# Designing a nanobody against a MoaD/ThiS family protein

The target is a MoaD/ThiS family protein from Thermoprotei, possibly a single domain of it. The binder is a nanobody (VHH).

Target sequence: MVVVKVFGYIADIVGWDEKSVDVKGEAELRELLESIVEQEKLVRIIELIGKGQAKILVNGVEASLSTIMQQGDEVAIIPLPSGG

Starting nanobody: QVQLVESGGGLVQAGGSLRLSCAASGRTASNYNMGWFRQAPGKERESVAAITRREHLMHYADSVKGRFTISRDNSKNTVYLQMNSLKPEDTAVYYCAAYRYGLYSLYDGTGYWGQGTQVTVSS

Structure prediction before any mutation:
């Protein structure tokens, strides 16, 4: 499975702090997130990333929504400090 | 329009297996994510398993992980739920659903539902 962890106030936005998805073959990170995050809330997260207020890590490395995901990957969505 | 018809429910002893089927009608049925939900007496309906229209992403409730397998055959517009190692707490009415977004729940309560099929697991 791919494990998706969300941290800080992002967990309040999505209503959970961890979910998992089984992936057969490959999937884009965007598609994976659309499967577990409500569309309206995902738009809000993408806006935060664009403002430098959050970022996504895949296996500990900063990643984009076009990143190709495979079974066993780990995703973290983390808030960033203001001004940072 | 999508119409959903479940089948395969019944009475089974604990440890047994059942396979539920959900036939979807309509040319656009393959454009939807599909899932199984269940409702036990006195409880709210809960997600059991779901699969995206591309079949690449699946979700299972923690209580069924490792025991249940969802699959779909888009050539037949049918989704299946293979239920193994059944427990009395799996007793519920099982509903098939088709919806546009997500794997865990129907956002905004929209989507198509089947009539439900009873699964009863005796101890």
């Amino acid at each position: 499975m791919v494990v998706v962890k969300v941290f800080g106030y992002i967990a309040d936005i999505v209503g959970w702090d961890e979910k998992s998805v089984d992936v057969k073959g490959e999937a884009e990170l965007r598609e994976l997130l659309e499967s577990i995050v409500e569309q309206e809330k995902l738009v809000r997260i993408i806006e935060l990333i664009g403002k430098g207020q959050a970022k996504i890590l895949v296996n500990g490395v900063e990643a984009s929504l076009s990143t190709i995901m495979q079974q066993g990957d780990e995703v973290a969505i983390i808030p960033l400090p203001s001004g940072g | 329009q999508v119409q959903l018809v479940e089948s395969g429910g019944g009475l089974v002893q604990a440890g047994g297996s059942l396979r539920l089927s959900c036939a979807a009608s309509g040319r656009t049925a393959s454009n939807y994510n599909m899932g199984w939900f269940r409702q036990a007496p006195g409880k709210e309906r809960e997600s059991v398993a779901a699969i995206t229209r591309r079949e690449h992403l699946m979700h299972y409730a923690d209580s069924v992980k490792g025991r249940f397998t969802i699959s779909r055959d888009n050539s037949k517009n049918t989704v299946y739920l293979q239920m193994n190692s059944l427990k009395p707490e799996d007793t519920a009415v099982y509903y098939c659903a088709a919806y546009r977004y997500g794997l865990y729940s129907l956002y905004d309560g929209t989507g198509y539902w089947g009539q439900g099929t009873q699964v009863t697991v005796s101890s």

The site runs from a target strand (K19 to V23), through a loop (K24 to A27), into a helix (E31 to I36) and on to V37 and E38, with M1 also taking part. Numbering is sequential along each chain and follows no antibody scheme.

Every structure and binding effect here is a model prediction, not an experimental finding. Each mutant is made from the working design, the best so far, and compared with it. At first that is the starting nanobody, which the model cannot place reliably on the target.

## Mutant 1

Are E55D and H56N in CDR2, with L103F in CDR3, an upgrade for binding?

Result: No, they are a predicted downgrade. The replacements shorten an acid, swap an imidazole for an amide and add an aromatic ring. Neither design docks convincingly, so no contacts explain the decline.

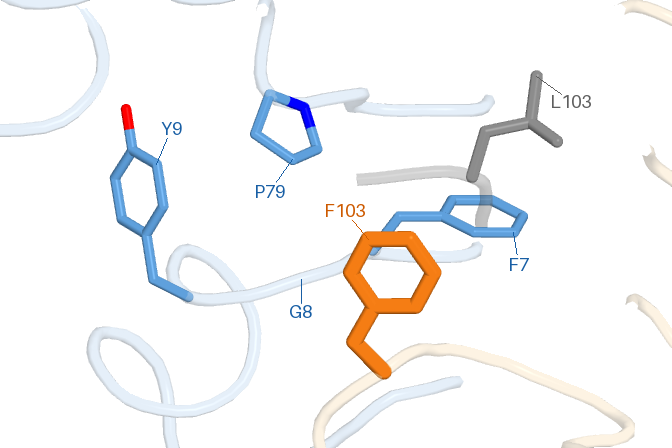
L103F near target F7, G8, Y9 and P79, with the old binder laid onto the new pose; the old side chain is gray, the new one orange and target residues blue. Only one of the repeated predictions is pictured each time, with dashes for its possible hydrogen bonds; a bond that most other predictions lack is treated as absent in the text.

## Mutant 2

After H56V in CDR2, with G102T and Y107D in CDR3, does the binder hold the target more or less avidly?

Result: More avidly, the model suggests. A credible pose appears. V56 forms a backbone hydrogen bond with the backbone of target K24, T102 rests against target S35, I36, V37 and E38, and D107 makes no lasting contact.

Valine favours an extended backbone, and threonine offers packing surface that glycine lacks. Either may help, though no replacement is isolated. All three enter the working design.

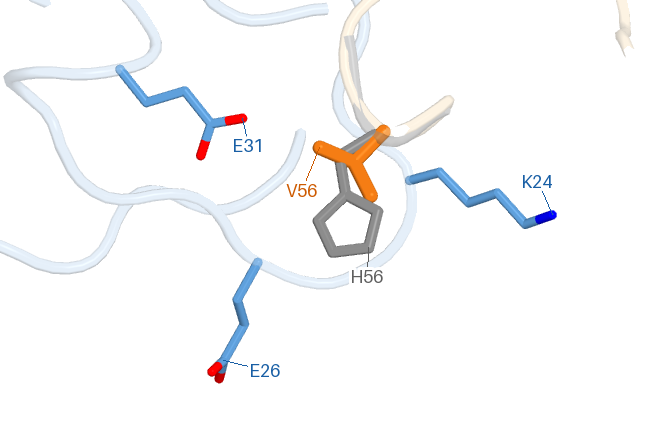
H56V with target K24, E26 and E31.

## Mutant 3

Should I expect R54Q in CDR2 to boost binding?

Result: No, expect little change. R54 forms a salt bridge with target E31, whereas neutral glutamine only grazes it. The bridge seems to add little overall, perhaps because exposed charges are also well served by water. R54 stays.

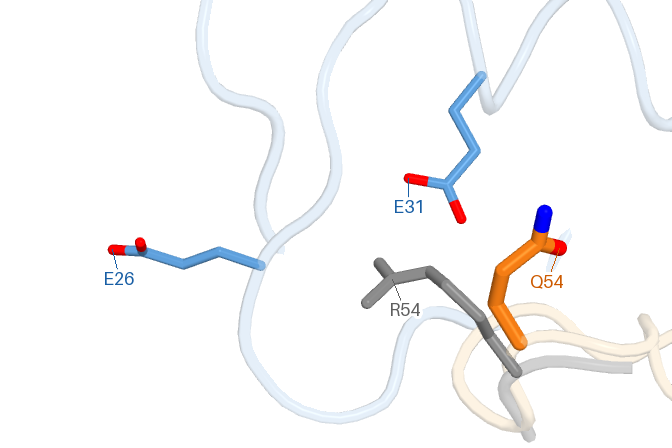
R54Q with target E26 and E31.

## Mutant 4

Does L57I in CDR2 favour binding or disfavour it?

Result: It is predicted to disfavour it. L57 nestles against target V21, V23 and E31, but with isoleucine the model loses a dependable pose. The two side chains are equally large and similarly oily, so shape probably matters: isoleucine branches closer to the backbone.

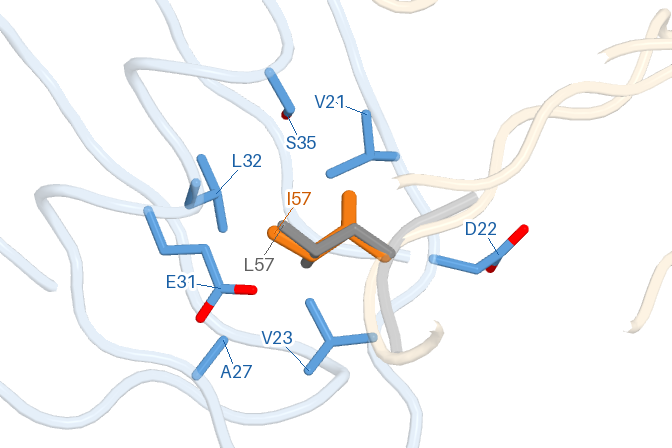
L57I among target V21, V23, A27, E31, L32 and S35.

## Mutant 5

Is L57I combined with Y104L in CDR3 an upgrade over the working design?

Result: No, the model rates it a downgrade. Y104 lies against target K19 and I36 and hydrogen bonds to the backbone of S20. Leucine has neither its ring nor its hydroxyl, and the pose becomes uncertain. Since L57I does that alone, this says little about Y104L.

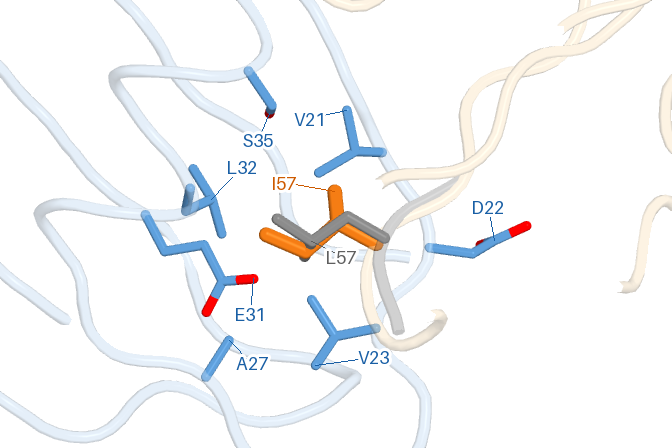
L57I beside target V21, V23, E31 and L32.

## Mutant 6

With V56H, M58A and Y104Q, is binding more or less avid?

Result: Much less avid, by prediction. In the working design, V56 and M58 pair backbone to backbone with target K24 and D22, and M58 also leans on D22. The mutant restores the original histidine, trims the methionine and removes the Y104 ring. No reliable pose remains, and the three effects cannot be separated.

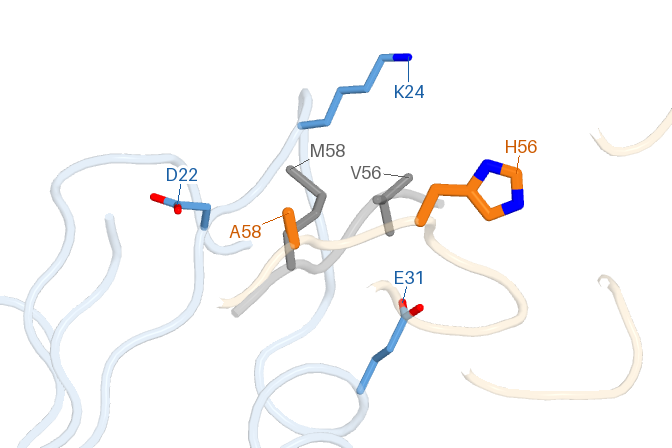
V56H and M58A near target D22, K24 and E31, with the mutant laid onto the earlier design's pose.

## Mutant 7

Should I expect a boost from T102N and Y104Q in CDR3?

Result: No, expect a steep decline. T102 and Y104 together cover target K19 and S35 to E38, both touching I36. With two polar amides in their place, the model cannot settle on a pose. Poorer packing around I36 is plausible, but neither replacement is isolated.

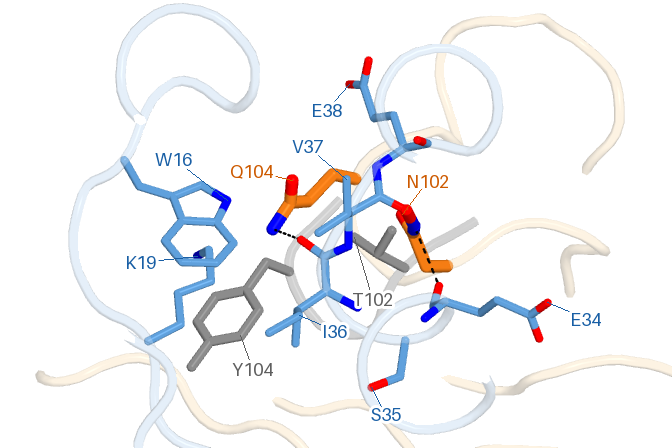
T102N and Y104Q with target K19 and E34 to E38.

## Mutant 8

Do L103G and Y104F favour binding or disfavour it?

Result: They strongly disfavour it in the model. L103 sits against target S35 and shares a backbone hydrogen bond with it. Glycine removes the side chain and loosens the loop, while phenylalanine lacks the hydroxyl that tyrosine can offer target S20. Either could explain why the placement becomes unreliable.

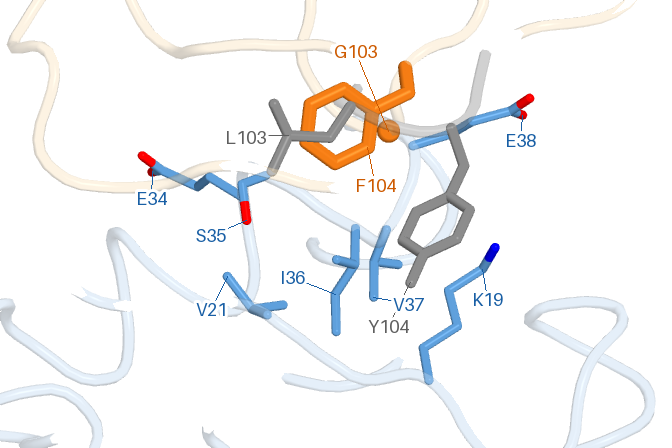
Y104F and L103G with target K19, V21 and E34 to E38.

## Mutant 9

Is L103V an upgrade over the working design?

Result: No, it is a large predicted downgrade. Valine could in principle keep the backbone bond to target S35, yet no convincing pose survives. Hydrophobicity alone seems insufficient, and leucine's reach and shape probably matter.

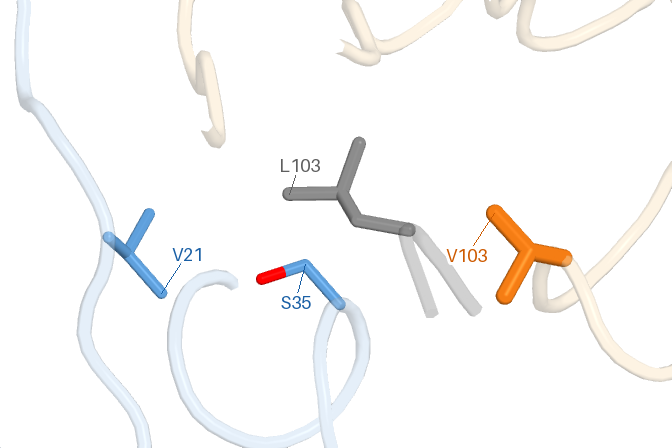
L103V near target V21 and S35, with the mutant laid onto the earlier design's pose.

## Mutant 10

After T52N in CDR2, does the binder bind more or less avidly?

Result: Far more avidly, according to the model. T52 only brushes target S35, whereas N52 hydrogen bonds to target E31. The amide reaches farther than threonine's hydroxyl and is a good donor for a carboxylate, which likely explains the gain. N52 joins the working design.

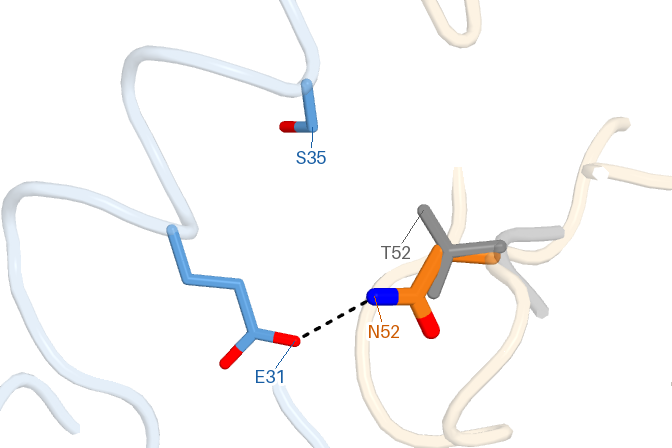
T52N with target E31 and S35.

## Mutant 11

Should I expect V56Y and L103H to boost binding?

Result: No, expect a sharp drop. V56 and L103 bond to the target backbone at K24 and S35, and with rings at both positions the pose is no longer trustworthy. Tyrosine may crowd the target loop, but position 103 is already known to be sensitive, so the cause stays open.

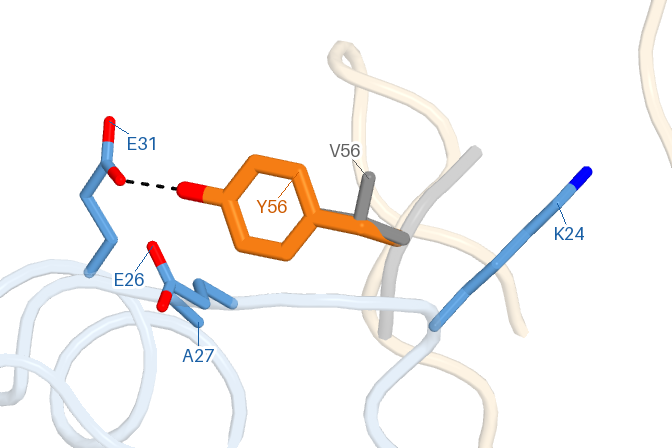
V56Y with target K24, E26, A27 and E31.

## Mutant 12

Do Y101G and Y104T in CDR3 favour binding or disfavour it?

Result: They are predicted to favour it. Y101 lies on target E38 and hydrogen bonds to E40, while G101 merely skims E34. T104 trades tyrosine's contacts with target K19, S20 and I36 for a hydrogen bond to K19, a natural partner for its hydroxyl.

With so much contact given up, the gain is not readily explained. Shedding two bulky rings may let the loop sit more comfortably. Both replacements are carried forward.

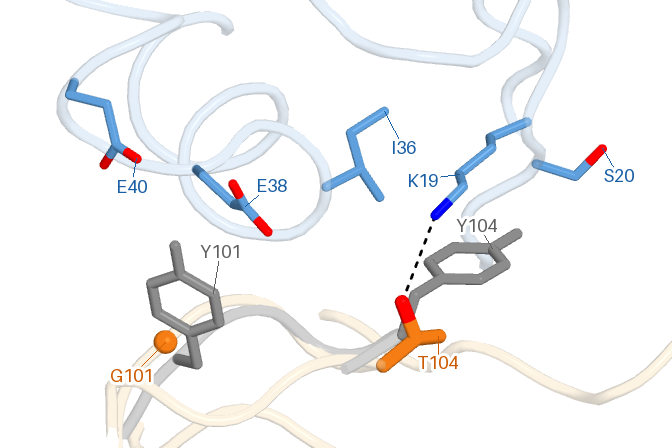
Y104T and Y101G with target K19, S20, I36, E38 and E40.

## Mutant 13

Are N52S and T102N an upgrade over the working design?

Result: No, they are a major computed downgrade. S52 loses the hydrogen bond to target E31, probably because serine is too short. N102 still touches target S35 and I36 but lets go of V37 and E38. Both CDRs lose contact, so the cost may be shared.

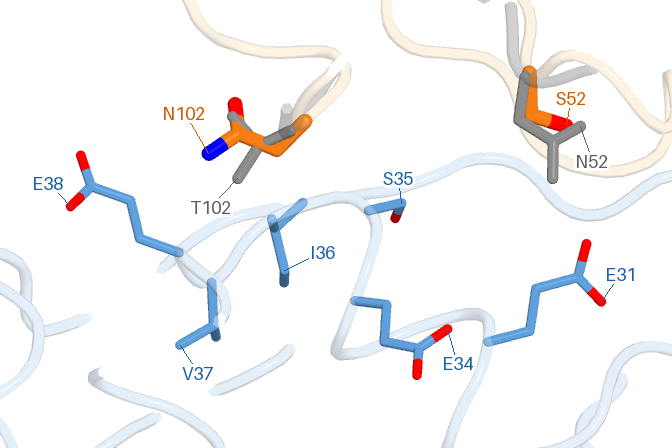
T102N and N52S with target E31 and E34 to E38.

## Mutant 14

After M58A alone, is binding more or less avid?

Result: Apparently neither; predicted binding is about the same. Alanine gives up methionine's packing on target D22 but keeps the backbone bond. Meanwhile binder I51 meets target K24, and V56 gains packing and a backbone bond with target G25, perhaps offsetting the loss. The backbone seems to be what counts at position 58. The working design is unchanged.

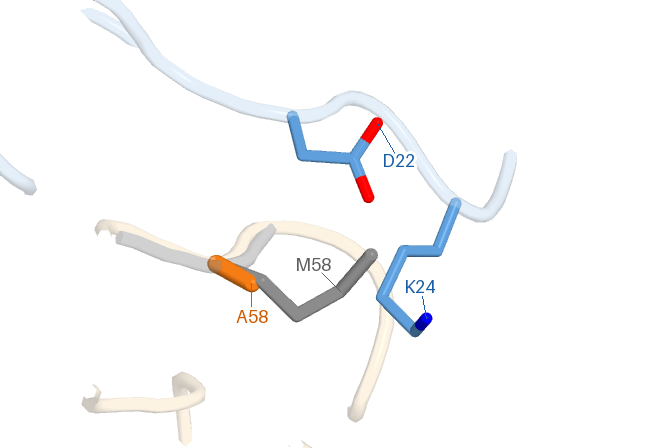
M58A with target D22 and K24.

## Mutant 15

Should I expect L57Q and T102Q to boost binding?

Result: No, expect a large decline. L57 now contacts target V21, V23, A27 and E31, a mostly nonpolar patch that should suit an amide poorly. Glutamine is also much longer than T102, which fits against target S35 to E38. The model finds no secure pose, and either replacement could be responsible.

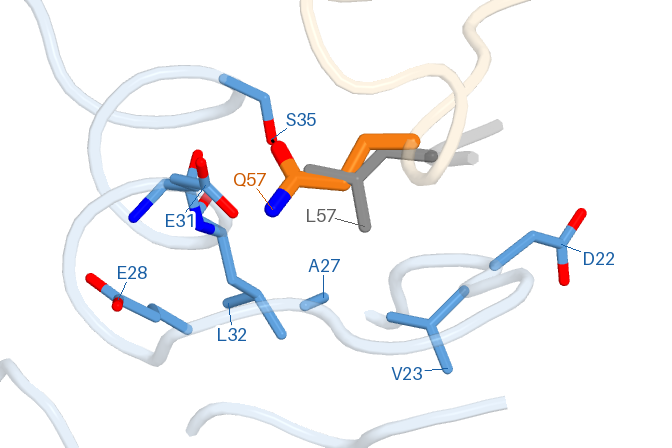
L57Q with target V23, A27, E31, L32 and S35.

## Mutant 16

Do E55G and M58A in CDR2 favour binding or disfavour it?

Result: The prediction is that they favour it. Position 55 hardly touches target K24 before or after, and A58 keeps the backbone bond to target D22 without methionine's packing. The I51 contact with target K24 and the V56 bond to target G25 reappear, and binder R54 adds a hydrogen bond to the backbone of target E26.

Because M58A alone is neutral, E55G probably supplies the gain, at least alongside A58. Glycine may ease the turn of CDR2, and it removes a negative charge near an acidic surface. Both replacements enter the working design.

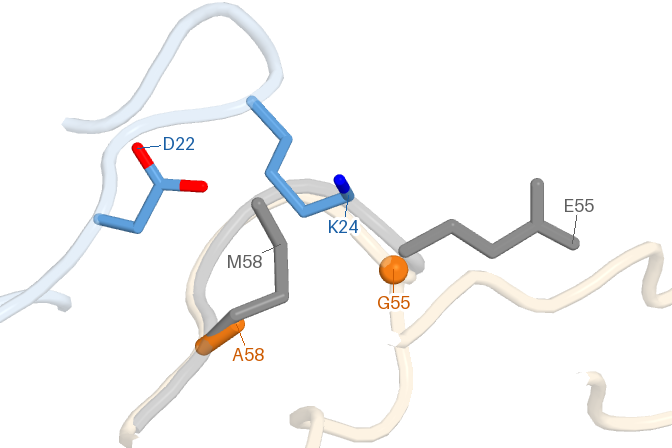
M58A and E55G with target D22 and K24.

## Mutant 17

Is L103G by itself an upgrade over the working design?

Result: No, it is a severe downgrade in the model. G103 bonds to the backbone of target E34 and V37 in place of S35. Binder T102 shifts from target S35 to E34, while binder L57 and H59 pick up target S35 and I36. Across the site, V56 loses its bond to target G25 and binder Y60 leaves target D22.

The new contacts evidently do not compensate. Leucine seems to keep the whole interface aligned.

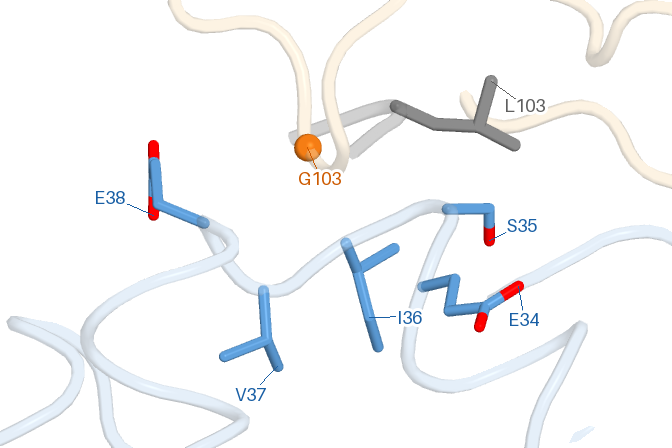
L103G near target E34 to E38, with the old binder laid onto the new pose.

## Mutant 18

After D108E in CDR3, does the binder bind more or less avidly?

Result: Neither, as far as the model can tell. Neither acid makes lasting contact with the target, so lengthening the side chain while keeping its charge would be expected to matter little. D108 stays.

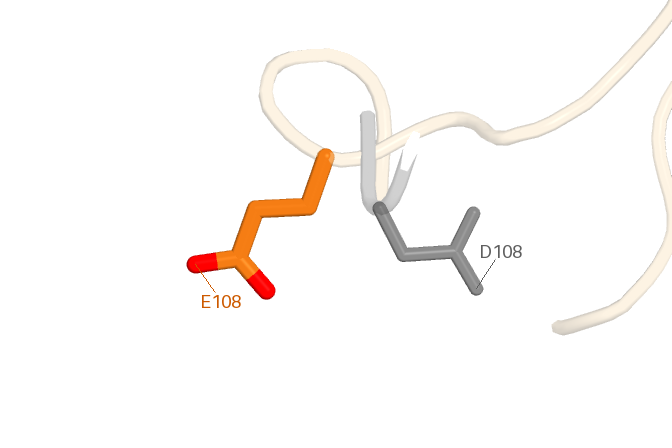
D108E, with the old binder laid onto the new pose and no target residue close enough to draw.

## Mutant 19

Should I expect S105E and G111A in CDR3 to boost binding?

Result: No, expect essentially no change. S105 hydrogen bonds to target E38, whereas E105 puts a like charge beside it. Position 111 has no persistent contact either way. The contacts suggest a penalty and do not explain its absence, though water may screen the charges. Neither replacement is kept.

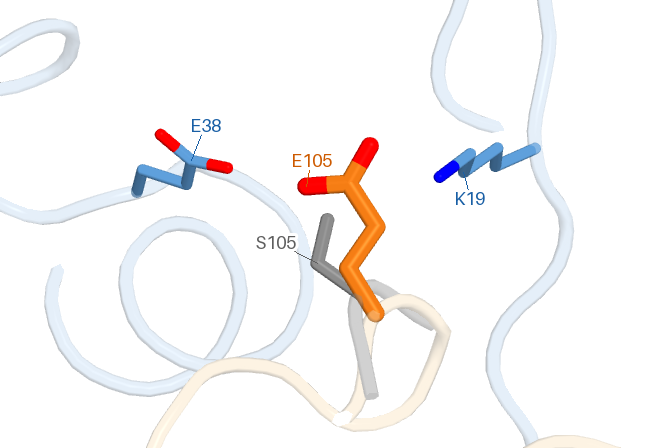
S105E with target K19 and E38.

## What does this target want from a binder?

The best design overall is mutant 16, which carries T52N, E55G, H56V, M58A, Y101G, G102T, Y104T and Y107D. It has a confidently modelled interface and is predicted to bind far better than the start.

Final nanobody: QVQLVESGGGLVQAGGSLRLSCAASGRTASNYNMGWFRQAPGKERESVAAINRRGVLAHYADSVKGRFTISRDNSKNTVYLQMNSLKPEDTAVYYCAAYRGTLTSLDDGTGYWGQGTQVTVSS

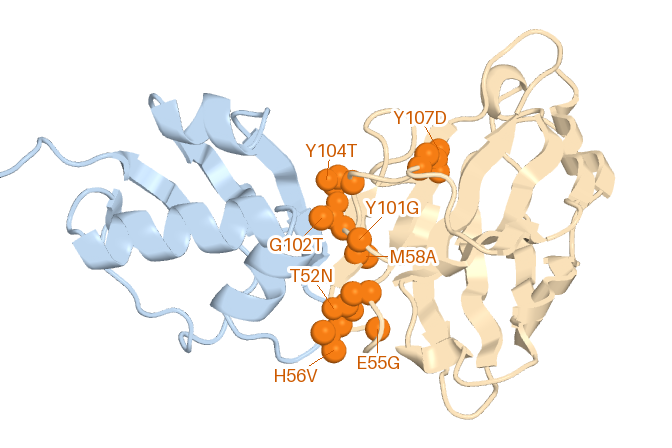
The whole final complex, with the target pale blue, the binder pale orange and side chains that differ from the start as orange spheres.

The predictions favour a CDR2 that pairs its backbone with the target's strand and loop, through V56 to K24 and G25 and through A58 to D22. Between them, L57 fills the patch formed by target V21, V23, A27, E31 and L32. Position 52 prefers a donor that reaches target E31, as asparagine does, and glycine appears to suit position 55. The R54 salt bridge and a long side chain at 58 look dispensable. Binder I51 and the framework residues Y60, K65 and I70 add contacts with target K24, D22 and M1, though none is varied here.

In CDR3, the predictions favour leucine at 103 against target S35 and compact threonine at 102 along S35 to E38. Glycine at 101 and threonine at 104, which bonds to target K19, are supported as a pair. Positions 105, 108 and 111 tolerate the replacements tried.

The clearest things to avoid are isoleucine at 57 and valine or glycine at 103, each of which lowers predicted binding by itself. Rings at 56, glutamine at 57, serine at 52 and amides at 102 also fare poorly, but only ever appear in combination, so that evidence is weaker.